# Shaping a minibinder against a Pseudomonas rhodanese-related sulfurtransferase

Target sulfurtransferase: MTRLLAVLMMLSMGFPVMAQQVPETIAGASTINVLQARILYEQGAMFVDVRPLREWSWGHVQGAAHLDIDTRFAHLATADIARDTPLVVYCDNDFSQRSAEAVRKAVSWGYSQVYFFRSGYFAWQLLDFPLDKGESNDSQLYAMSYGFKRLTD

Starting 91-residue minibinder: DELTPEEAAELDAEIDRIGAAYSPEGLIELLVAAVQVPDTARPRHRIRRITEYMKDDPEYKDLLEEIKDATTKEGRLAVLREFGLLPPEEQ

The target site combined a hydrophobic patch on helices (L35, F122, A123, L126, L127) with polar loop residues, including N93, D94, S119 and D128. The binder covered the patch with helices 1 and 2, set the intervening Y22 against the target's loops, and reached target D128 with arginines from helix 3. All structures and binding effects here came from calculation rather than experiment.

Each variant was built on the best design so far. Residues belong to the binder unless marked as the target's.

## The periphery and helix 2

The first variant combined A20P in helix 1 with F83H in helix 5, where neither original residue had steady contact with the target. It came out ahead in the prediction, and both swaps were kept. The new residues made no steady contact either, and hydrogen bonds to target N93 and Q21 disappeared, so the contacts did not explain the gain.

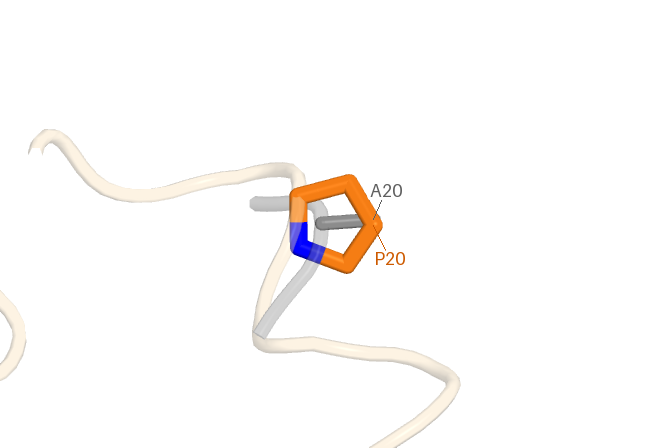
A20P, with the old side chain gray and the new one orange; target residues, blue in other close-ups, are too distant to appear. These views use one predicted model apiece and draw its polar contacts as dashes; the discussion ignores those that don't recur across predictions.

A34L changed a helix 2 alanine that only grazed target L127. The calculation strongly favored it, and it joined the best design so far. Leucine rested against that same residue, probably filling hydrophobic space that alanine had left open.

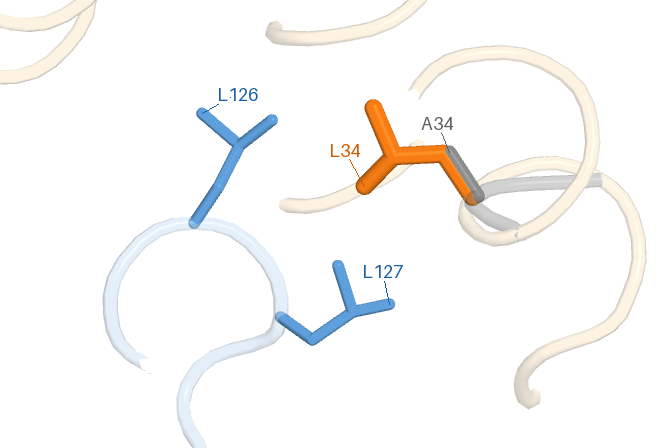
A34L beside target L126 and L127.

Also in helix 2, E29L and A33W replaced a glutamate lying against target N33 and an alanine against target L35 and L127. The pair was predicted to be very harmful and was dropped. The binder could no longer be placed reliably. Tryptophan may have been too bulky, but its effect was not isolated.

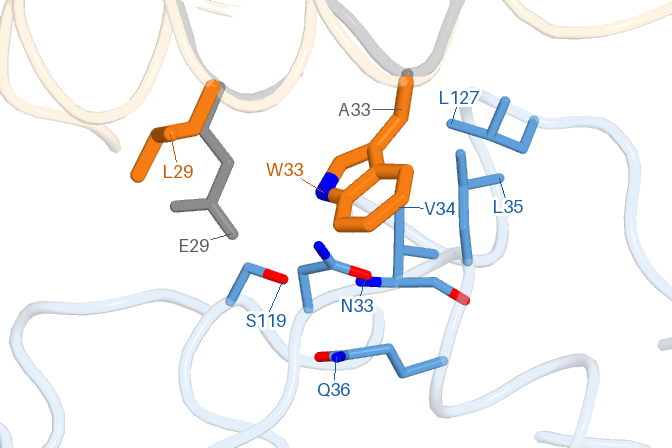
A33W and E29L, overlaid on the earlier pose, near target N33, L35 and L127.

## The loop between helices 1 and 2

Y22R replaced a tyrosine that touched target N93, D94, S119 and F122 and hydrogen-bonded to the target backbone at S119 and A123. This variant came out far behind in the prediction. Arginine retained only the bond to target S119, and neighboring A21 lost its contacts, suggesting that a flexible, charged chain fitted poorly where the ring had been.

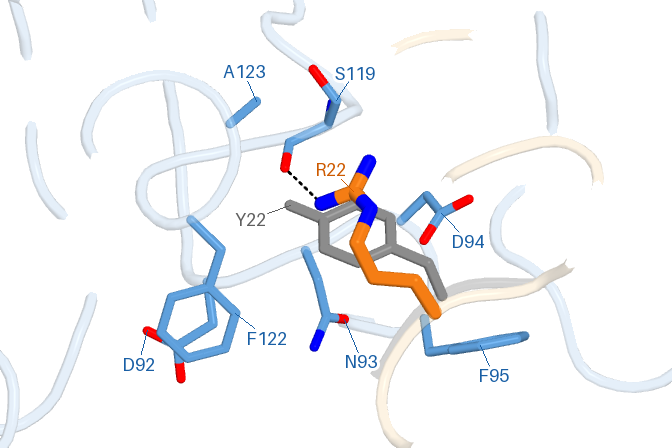
Y22R among target N93, D94, S119, F122 and A123.

Y22L and S23R changed that tyrosine and a serine that brushed target D94 and F95. Together they were computed to be highly unfavorable. Leucine reached only target N93. R23 contacted target D94 and F95 but sat near target R118, so charge repulsion may have compounded the loss of the ring.

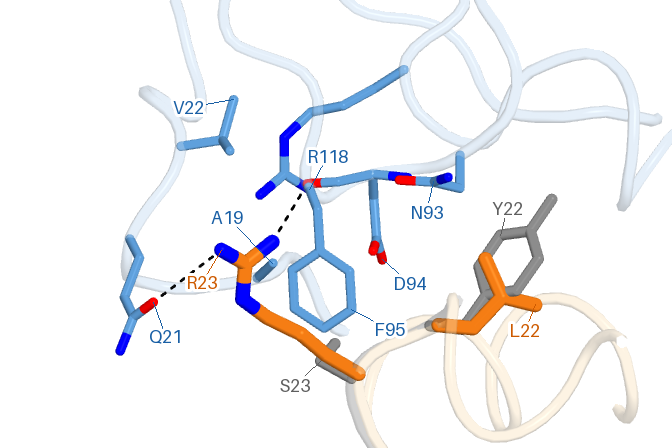
Y22L and S23R near target N93, D94, F95 and R118, with the old binder overlaid on the new pose.

The next variant joined Y22Q to R42A and I50R in helix 3, where R42 had formed a salt bridge with target D128 and I50 had skimmed target L126. The calculation heavily disfavored it. R50 gained contact with target L126, but the binder shifted, and E14 and I18 lost theirs. With Q22 only loosely engaged and the R42 bridge gone, several losses probably added up.

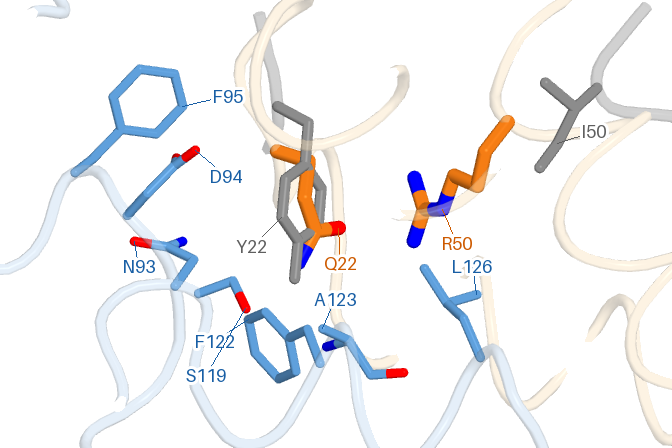
Y22Q and I50R with target N93, S119, F122 and L126.

A21I, Y22L and L30I altered the tyrosine, an alanine touching target N93 and F122, and a leucine touching target A123 and L126. The combination was predicted to be harmless, though no better, and was not kept. L22 again reached only target N93, while I21 met target F122 and I30 preserved the old contacts. Elsewhere, E14, I15 and S23 gained contacts with target Q125, L126 and F95, respectively, perhaps offsetting the missing tyrosine.

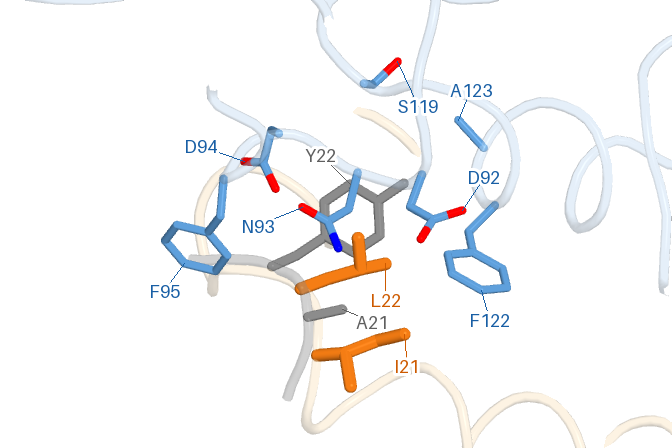
Y22L and A21I near target N93, F95 and F122.

## Across the binder's helices

A33F enlarged the alanine facing target L35 and L127. It fell far behind in the prediction. The ring added contacts with target N33 and V34, but Q36 and V37 lost their hold on the patch. Bulk here probably pushed neighboring residues away, which would also fit the variant containing A33W.

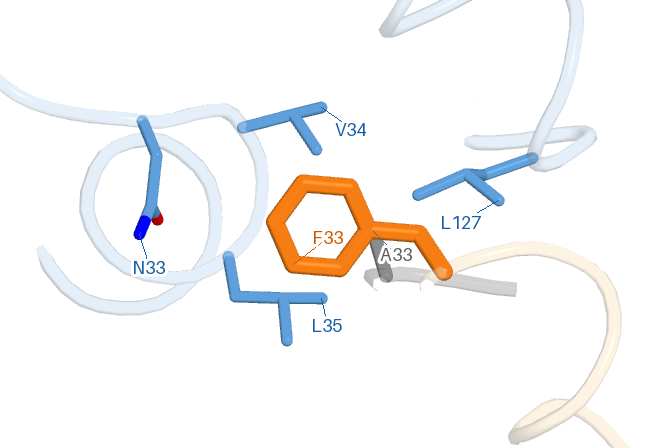
A33F against target N33, V34, L35 and L127.

K68V replaced a helix 4 lysine with no steady target contact. The swap was computed to be neutral and was left out. I15 gained contact with target L126, but the valine itself stayed off the interface, a likely reason for the unchanged result.

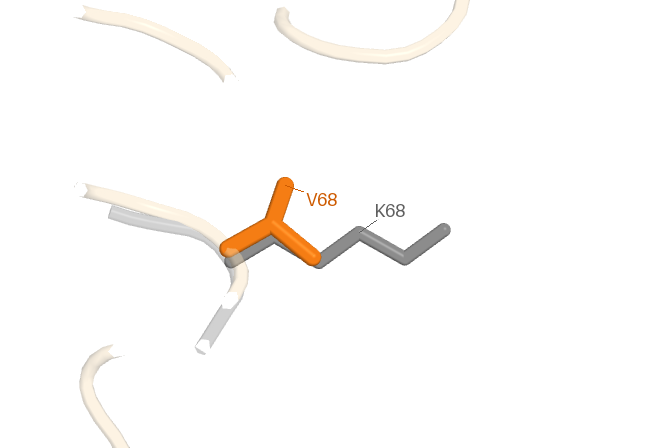
K68V, with no target residue near enough to draw.

G26Y and R46L came together. G26 had lightly touched target D94, while R46 had lain against target L126, hydrogen-bonded to its backbone and formed a salt bridge with target D128. The pair was strongly disfavored by the calculation. Y26 engaged target D94 and R118, but L46 kept only the nonpolar contact, and R42 lost its salt bridge too. Losing both bridges plausibly outweighed the gains.

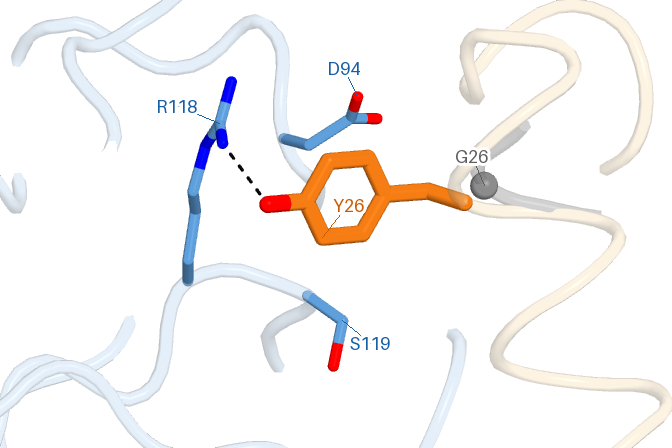
G26Y beside target D94, R118 and S119.

In helix 1, E14I replaced a glutamate resting on target L126. It was predicted to be harmful. Isoleucine scarcely reached target Q125 and L126, so reach may have mattered more here than hydrophobicity.

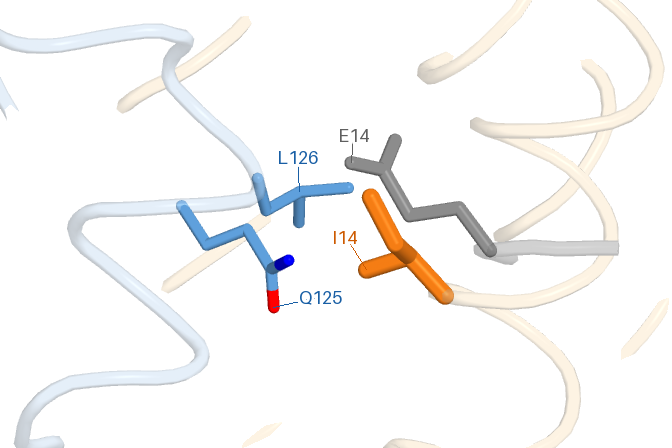
E14I near target Q125 and L126.

## The loop together with the helices

Y22F, P43M and R46V changed the loop tyrosine, a proline without steady target contact, and the arginine spanning target L126 and D128. The variant came out behind in the prediction. F22 kept much of the ring's packing but neither hydrogen bond, and V46 lost the arginine's polar contacts. In a shifted pose, M43 met target L127 while A33 and V37 left it. The missing polar bonds were a plausible cost.

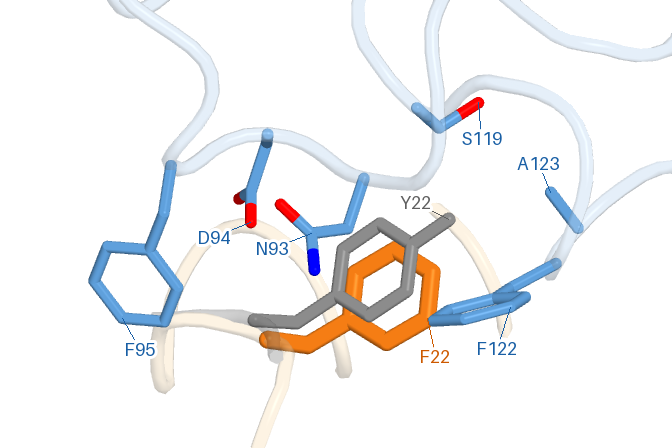
Y22F among target N93, S119, F122 and A123, with the old binder overlaid on the new pose.

E14L, S23W and E29L replaced glutamates touching target L126 and N33 and the serine near target D94 and F95. This set was computed to be very unfavorable. No dependable binding pose emerged, so contacts could not show which swap was responsible.

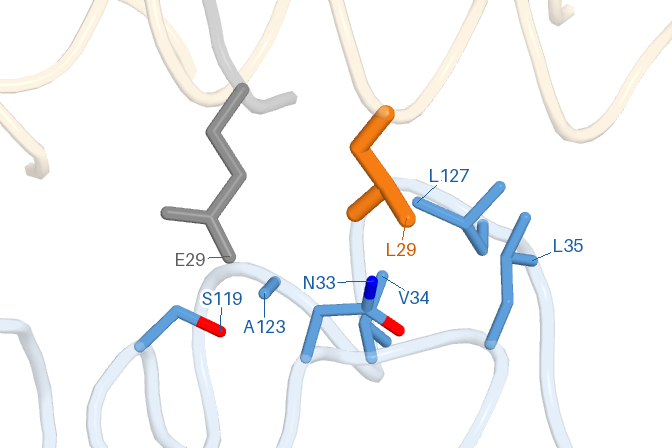
E29L, overlaid on the earlier pose, near target N33, L35 and S119.

E14T, Y22Q and Q36I altered the glutamate on target L126, the loop tyrosine and a glutamine on target L35. The prediction put this variant far behind. I36 held its contact, but T14 only brushed target Q125, and Q22 engaged target D94 alone. V37 left target L127 and R46 lost its salt bridge, suggesting a broadly loosened interface.

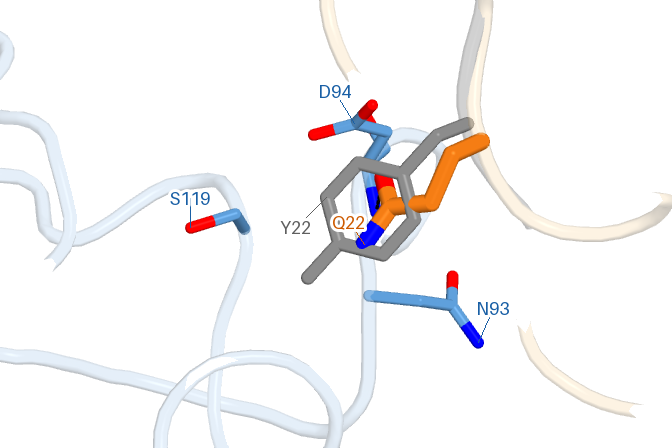
Y22Q near target N93, D94 and S119, with the old binder overlaid on the new pose.

A21G, L30I and D57N changed the alanine on target N93 and F122, the leucine on target A123 and L126, and a loop aspartate off the interface. They were predicted to be helpful, and all three entered the best design so far. The G21 backbone hydrogen-bonded to target N93, I30 kept leucine's contacts, and Y22 added a bond to the backbone of target D92. As in the earlier variant containing L30I, E14 bonded to target Q125 and I15 met target L126. The binder may have settled more snugly, though no single swap could be credited.

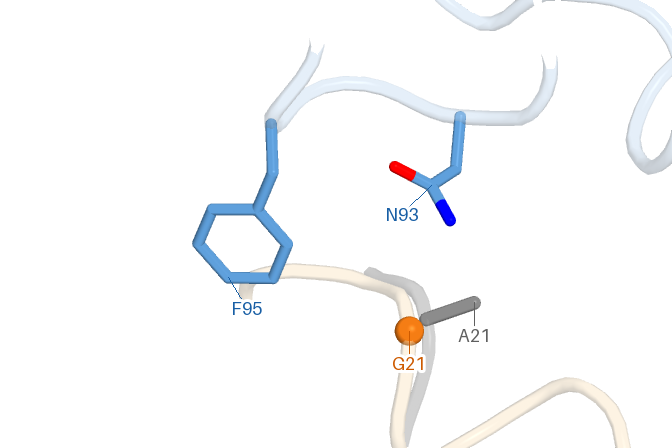
A21G near target N93 and F95, with the old binder overlaid on the new pose.

## Along helix 2

E25H replaced a glutamate in glancing contact with target Q21. It came out about level in the prediction and was not adopted. Histidine found no steady partner, suggesting that this position contributed little.

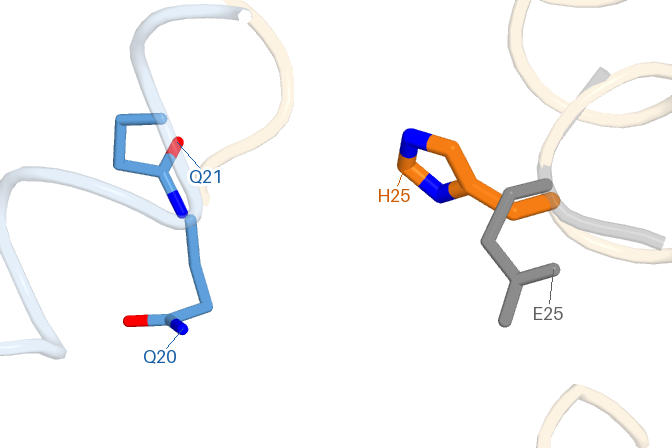
E25H near target Q20 and Q21.

Y22L and E29Y replaced the loop tyrosine and a glutamate that touched target N33 and now hydrogen-bonded to target S119. The calculation sharply disfavored the pair. L22 touched only target F122 and Y29 had no steady contact, so the lost packing and hydrogen bonds apparently went uncompensated.

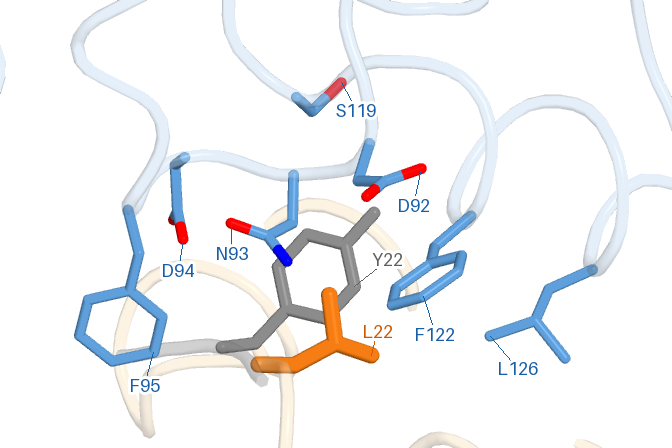
Y22L among target D92, N93, D94, S119 and F122.

Q36W and P87E changed the glutamine on target L35 and a loop proline off the interface. They were computed to make little difference and were not kept. W36 still lay against target L35, and G21 and V37 gained contacts with target D94 and F129, respectively. Position 36 seemed to accept bulk without rewarding it.

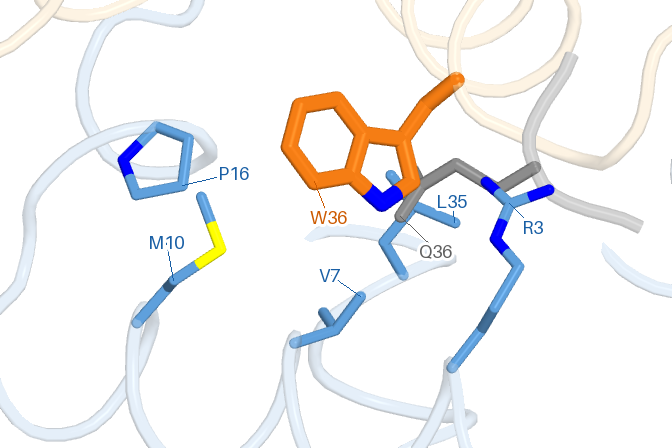
Q36W with target L35, M10 and P16.

## What this target wants from a binder

The best design overall carried A20P, A21G, L30I, A34L, D57N and F83H, and came out far ahead of the start in the prediction, with a confidently modelled interface.

Final sequence: DELTPEEAAELDAEIDRIGPGYSPEGLIEILVALVQVPDTARPRHRIRRITEYMKDNPEYKDLLEEIKDATTKEGRLAVLREHGLLPPEEQ

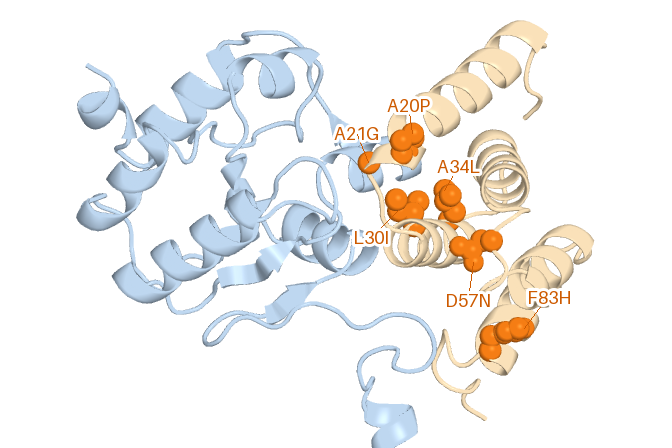
The final complex, with the target pale blue, the binder pale orange and side chains that differ from the start as orange spheres.

The predictions favored aliphatic side chains over the target's hydrophobic patch: I15, I18 and I30 around target L126, and L34 and V37 on target L127. Leucine at 34 was the only gain traced to a single swap. Next door, position 33 did best as a small alanine.

Around the patch, they favored well-placed polar groups. Y22 supplied both a ring and hydrogen bonds to the target backbone, beside a small residue at 21. E14 and E29 reached target Q125 and S119, while R42 and R46 paired with target D128. Support for G21, E29 and the arginines came only from combined swaps.

The predictions argued against aromatic bulk at 33, a shorter branched residue at 14, and variants that stripped away E29 or the salt bridges. Every variant lacking Y22 also fell behind, except one that drew level while gaining contacts elsewhere. New contacts alone were a poor guide, since several disfavored variants made them while displacing existing ones.